A binder at this site had to grip a run of strands with mixed chemistry, where greasy isoleucine, leucine and phenylalanine side chains lay beside charged and polar ones. Burying the first kind is generally rewarding, whereas burying the second is costly unless hydrogen-bond partners are supplied. The target was a cold shock domain-containing protein from Pedobacter, and the binder was a nanobody.

Target sequence: MRTGIILSFNKSAGVGIIKDSNNQHIRFYRDDSKKIPAVGETVSFEIVFRNKNLVASNLKAFKLESSNENS

Starting nanobody: QVQLVESGGGLVQAGGSLRLSCAASGLTFSTNNLGWFRQAPGKEREFVAAIVRNGVTYYADSVKGRFTISRDNSKNTQYLQMNSLKPEDTAVYYCAAWRERGGTPLGEIDYWGQGTQVTVSS

All structures and outcomes here were computed rather than measured, with each variant judged by how a structure prediction model rated its interface. Residues are numbered sequentially along each chain, not by an antibody scheme.

At the start, the binder's CDR2 loop lay against target R2, D20, N22, Q24 and I26. CDR3 ran along target Q24 to R27 and reached N53 and L54, while framework side chains helped it cover target I47, F49 and L54. Each step mutated the best design so far, called the template.

## Step 1: V56I+E108A

Binder V56 in CDR2 rested on target N22, and E108 in CDR3 hydrogen-bonded to target N53 through its backbone. The modelled interaction got stronger, and the pair entered the template. I56 reached target Q24 as well as N22, while A108 kept the backbone bond. The longer isoleucine may have helped, and the glutamate side chain seemed dispensable, though neither was tested alone.

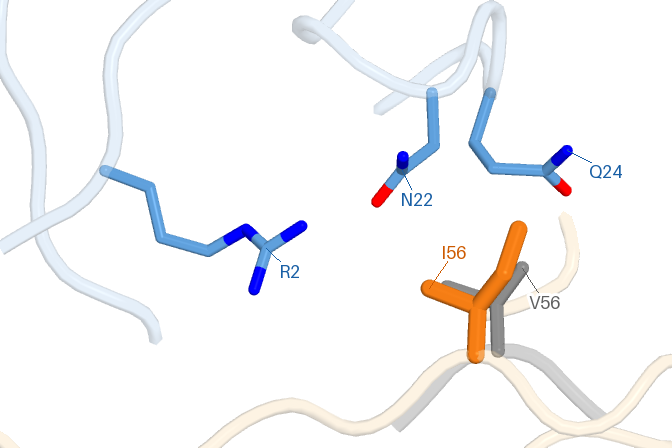
V56I near target R2, N22 and Q24, with the old side chain gray, the new one orange and target residues blue. Dashes in these pictures mark polar contacts in a single prediction; the description keeps to bonds found in a majority of the models.

## Step 2: V52T+L106F

V52 in CDR2 had no steady contact, while L106 in CDR3 sat against target I26, I47 and L54. This variant ranked higher and became the template. T52 also lacked a steady partner, and F106 met the same hydrophobic patch, plausibly filling it better with its larger ring. Nearby, binder Y58 gained a hydrogen bond to target N22, and T104 one to the backbone of target H25, although I56 lost touch with target Q24.

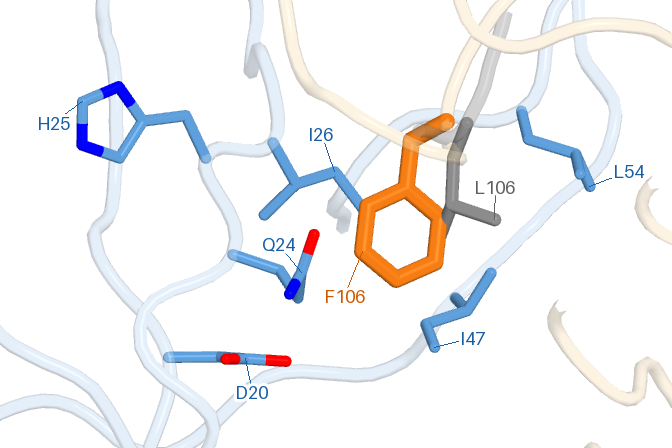
L106F among target I26, I47 and L54.

## Step 3: T104V+P105V

In CDR3, T104 lay on target H25 and hydrogen-bonded to its backbone, and P105 leaned on target Q24. The calculation favored the double mutant, so both valines were carried forward. V104 packed against target H25 and R27. V105 stayed on Q24 and formed a backbone-to-backbone hydrogen bond with H25. Proline has no amide hydrogen to donate, so replacing it probably let the loop pair with the target strand. Binder I56 also regained target Q24, while Y58 lost its bond to N22.

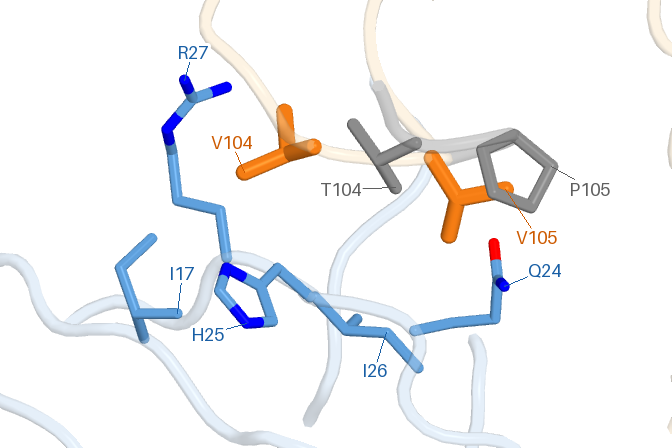
T104V+P105V beside target Q24, H25 and R27.

## Step 4: W98F+F106N

W98 in CDR3 touched target L54, and F106 covered target I26, I47 and L54. The result was expected to be a weaker binder and was dropped. F98 still touched L54. N106 hydrogen-bonded to the backbone of target R27 and L54 but no longer reached I47. The new polar bonds apparently did not repay the hydrophobic surface lost from the two positions.

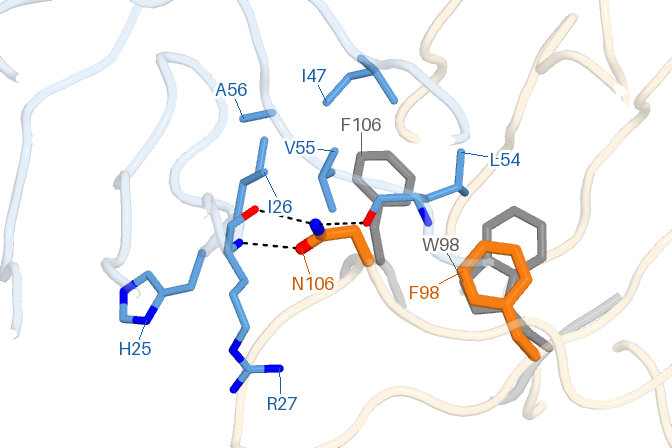
W98F+F106N near target I26, R27, I47 and L54.

## Step 5: T57H+Y58S

In CDR2, the backbone of T57 bonded to target R2, while Y58 packed on target R2, D20 and Q24 and hydrogen-bonded to D20. The variant ranked lower, leaving the template unchanged. H57 held no steady contact, and S58 managed only a hydrogen bond to R2. Serine offered a hydroxyl but presumably lacked the reach and packing surface of tyrosine.

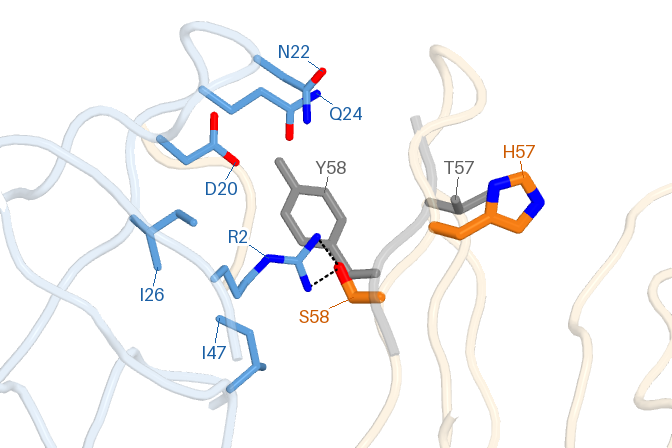
T57H+Y58S facing target R2, D20 and Q24.

## Step 6: F106L+I109P

F106 occupied the patch of target I26, I47 and L54, and I109, further along CDR3, lay on target F49 and L54. The modelled interaction got much weaker, and the pair was discarded. L106 retained the same partners, but P109 kept only F49. Besides undoing the enlargement at 106, the change put a rigid proline into the loop, which may have distorted it.

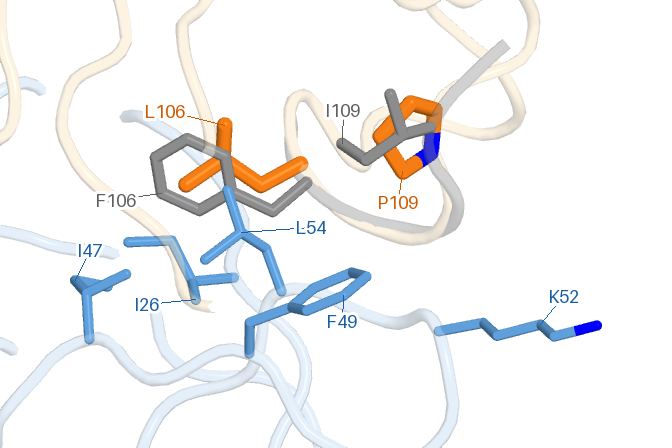
F106L+I109P against target I26, I47, F49 and L54.

## Step 7: Y58F+F106M

Y58 supplied the hydrogen bond to target D20, and F106 contacted target I26, I47 and L54. The calculation strongly disfavored this combination, and the template stood. F58, without a hydroxyl, left D20 and settled on target R2, Q24, I26 and I47. M106 lost I47, and binder V104 and V105 lost their packing on target H25 and Q24. A missing polar anchor and a loosened CDR3 could both have contributed.

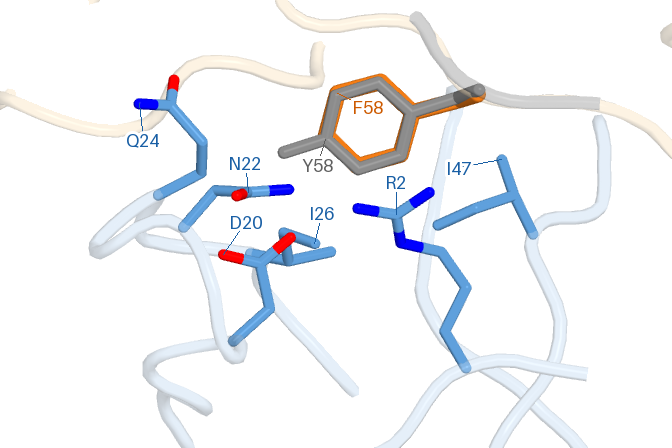
Y58F near target R2, D20, Q24, I26 and I47.

## Step 8: T52V+G103R

T52 only grazed target Q24, and G103 in CDR3 only grazed target H25. The mutant ranked lower and was not kept. V52 made no steady contact, and R103 hardly met H25, so the contacts did not explain the decline.

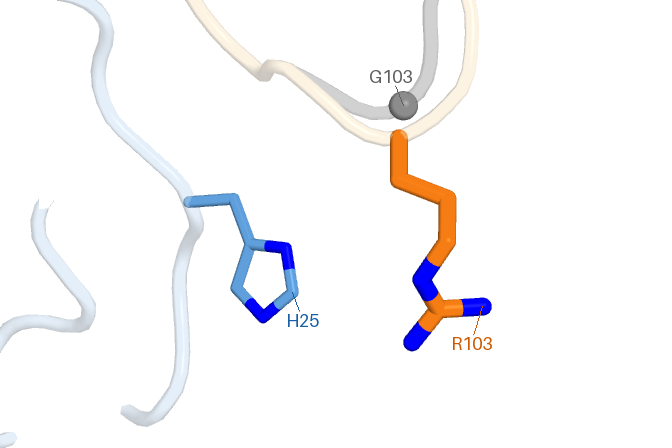
G103R beside target H25.

## Step 9: G103N+I109Y

G103 sat at the fringe of target H25, whereas I109 packed on target F49 and L54. A much weaker binder was predicted, and the template stayed. N103 gained hydrogen bonds to H25, but Y109 left both hydrophobic partners and merely brushed target K52. Binder G107 also lost its backbone pairing with target L54. Tyrosine was probably too bulky for the space that isoleucine filled.

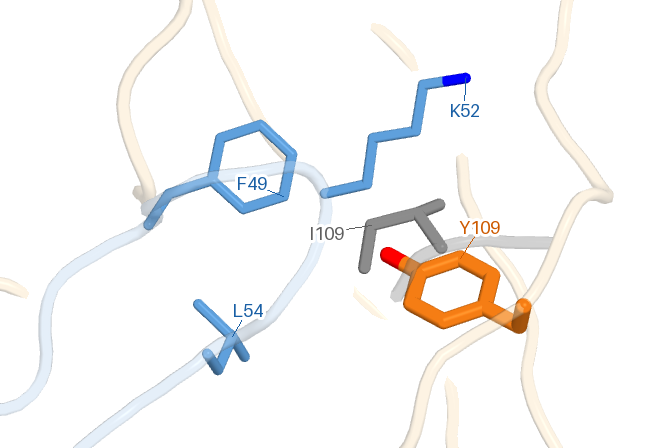
I109Y near target F49, K52 and L54.

## Step 10: Y58L+I109V

Y58 lay across target R2, D20 and Q24, and I109 across target F49 and L54. This pair ranked far lower and was rejected. The model could not place the binder with confidence, so no new contacts could be read. Losing the tyrosine's hydrogen bond while trimming a hydrophobic contact may have weakened two parts of the interface at once.

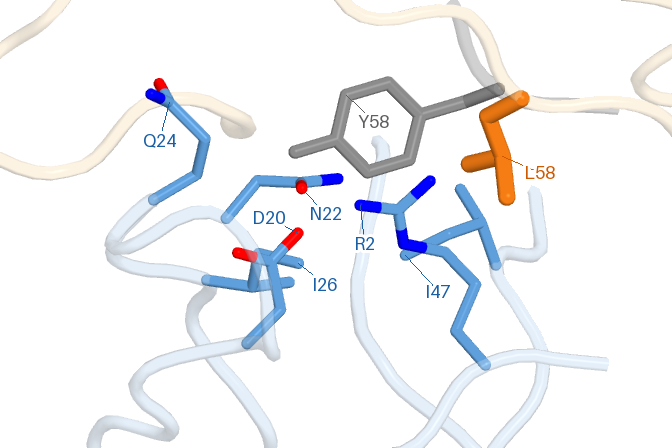
Y58L with target R2, D20 and Q24.

## Step 11: I56S+Y58M

I56 touched target N22 and Q24, next to the bond between Y58 and target D20. The variant was heavily disfavored by the calculation and set aside. No reliable binding arrangement emerged. Serine has little surface to pack and methionine cannot stand in for a hydroxyl, so CDR2 plausibly lost much of its hold.

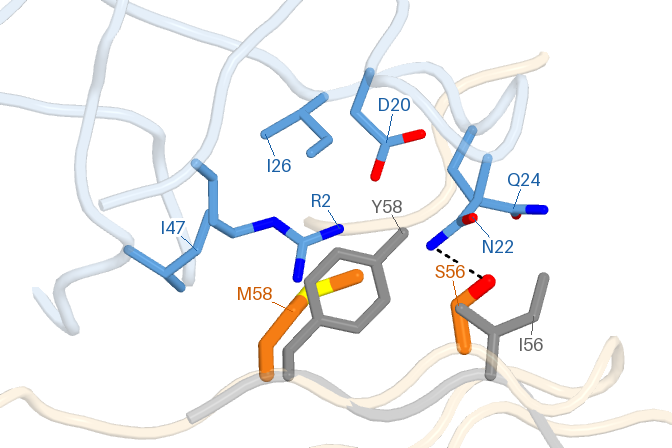
I56S+Y58M near target R2, D20, N22 and Q24.

## Step 12: T52R+G107V

T52 made only glancing contact with target Q24, while G107 in CDR3 paired backbone to backbone with target L54. The design ranked far below the template, which was retained. Its position on the target was too uncertain to interpret. A branched side chain at 107 might have obstructed the close approach of the backbones, though the large arginine at 52 could also have interfered.

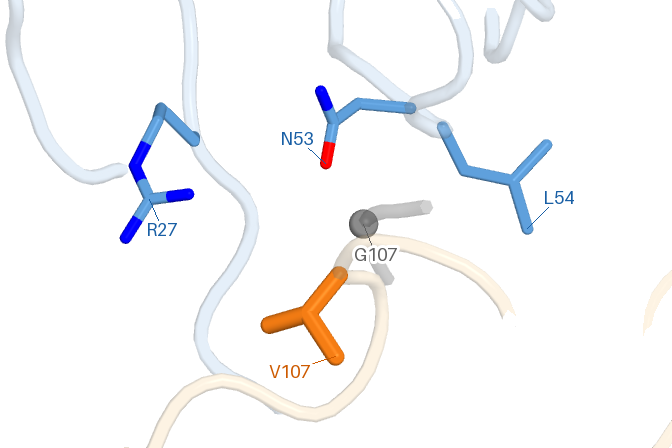
G107V near target R27, N53 and L54.

## Step 13: F106Y+G107Y

F106 rested on target I26, I47 and L54, and its neighbor G107 bonded to the L54 backbone. The modelled interaction weakened sharply, and neither mutation was kept. Again the model found no convincing complex. A hydroxyl at 106 may have been unwelcome in a greasy patch, and a ring at 107 probably lacked room.

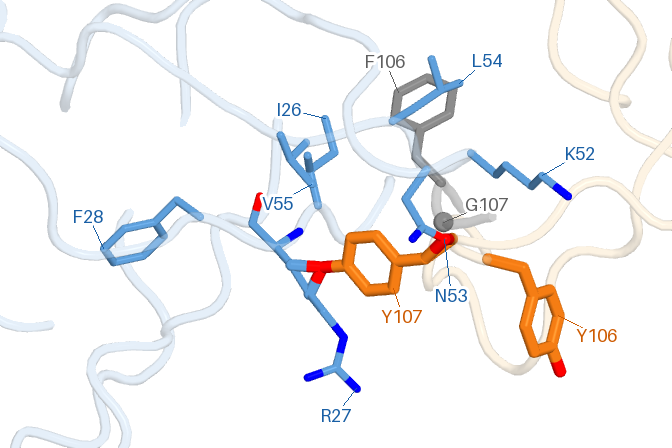
F106Y+G107Y near target I26, N53 and L54.

## Step 14: V104P+A108Y

V104 packed on target H25 and R27, and the backbone of A108 bonded to target N53. The variant was expected to bind far more weakly and was dropped. P104 kept R27 but lost H25. Y108 preserved the backbone bond and added packing on target K52 and N53. Proline may have strained the stretch running beside H25, but the added tyrosine could not be cleared of blame.

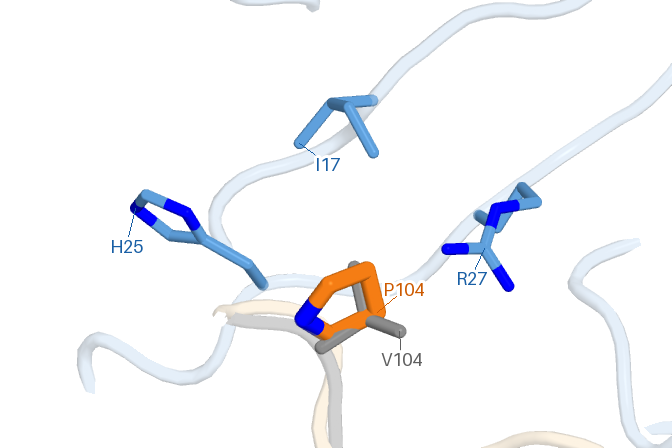
V104P beside target H25 and R27.

## Step 15: Y58V+W98F

Y58 contacted target R2, D20 and Q24, and W98 lay on target L54. The calculation disfavored the pair, so the template remained. V58 touched target R2 and I47 but neither D20 nor Q24, and F98 stayed on L54. Framework R45 also came away from target F49. Losing the D20 bond was a likely cost, although W98F, also present in step 4, may have added to it.

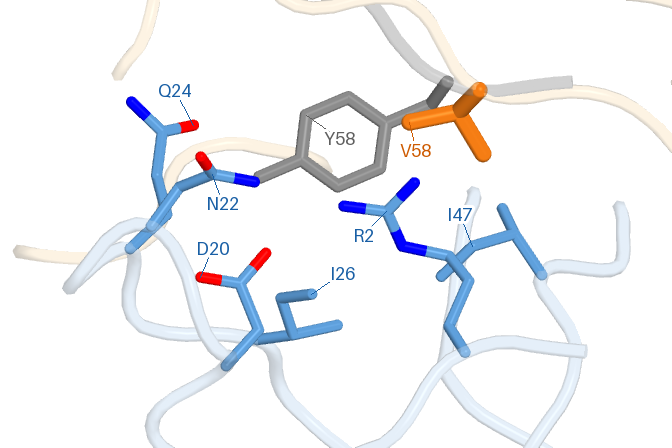
Y58V near target R2, D20, Q24 and I47.

## Step 16: Y58H+Y59W

Y58 hydrogen-bonded to target D20, while its CDR2 neighbor Y59 scarcely reached target R2. The modelled interaction got weaker, and the mutations were not adopted. H58 packed on R2 and hydrogen-bonded to target Q24 instead, and W59 remained peripheral. Histidine is both aromatic and polar, but was probably too short to reach D20.

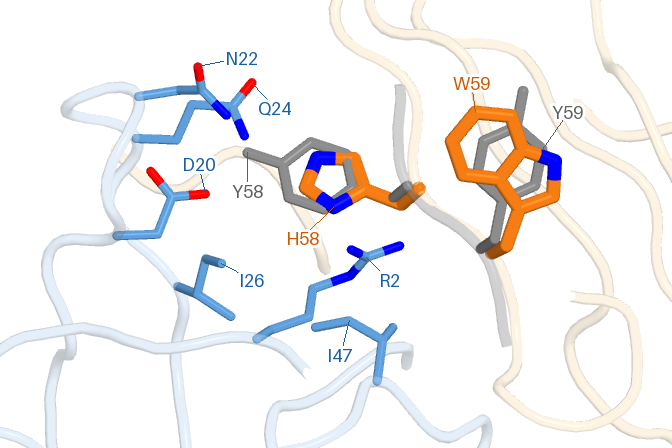
Y58H+Y59W facing target R2, D20 and Q24.

## Step 17: I56V+V105P

I56 touched target N22 and Q24, and V105 packed on target Q24 while pairing with the H25 backbone. Restoring the starting residues ranked far lower, and the template was kept. V56 reached only N22, P105 lost the backbone bond, and binder V104 and R45 slipped off target R27 and F49, respectively. This supported the interpretations of steps 1 and 3 without separating the two positions.

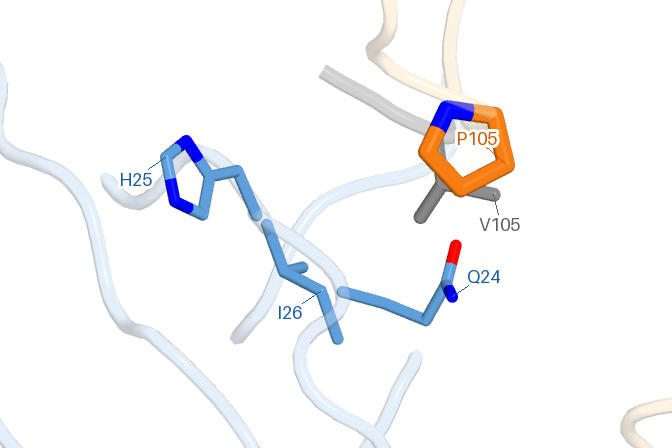
V105P beside target Q24, H25 and I26.

## The best design and what the target wanted

The best design was the template from step 3, carrying V52T+V56I+T104V+P105V+L106F+A108 in place of the starting E108. It ranked far above the starting nanobody, with moderate confidence in its predicted interface.

Final sequence: QVQLVESGGGLVQAGGSLRLSCAASGLTFSTNNLGWFRQAPGKEREFVAAITRNGITYYADSVKGRFTISRDNSKNTQYLQMNSLKPEDTAVYYCAAWRERGGVVFGAIDYWGQGTQVTVSS

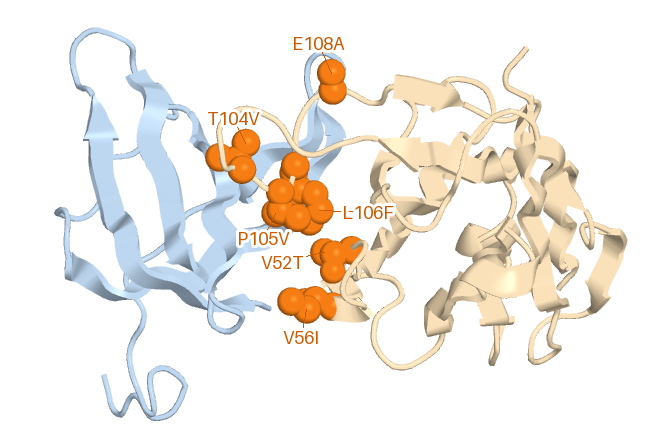
The whole final complex, with the target pale blue, the binder pale orange and the side chains that differ from the start as orange spheres.

Because mutations always came in pairs, the preferences at single positions remained inferences. The predictions favored hydrophobic cover for target I26, I47, F49 and L54: phenylalanine at binder 106, isoleucine at 109 and tryptophan at 98, supported by the unmutated framework residues F37, R45, F47 and W112. On the polar side they favored tyrosine at 58, since no replacement was seen to keep its bond to target D20, and isoleucine at 56 against target N22 and Q24.

They also favored a CDR3 backbone free to hydrogen-bond with the target, with valines at 104 and 105 beside target H25, glycine at 107 against target L54, and a small alanine at 108 by target N53. Designs fared worse with proline introduced at 104, 105 or 109, side chains added at 103 or 107, a polar group at 106, or any substitute tried for Y58 or I109. Extra hydrogen bonds did not rescue the variants that gave up hydrophobic packing.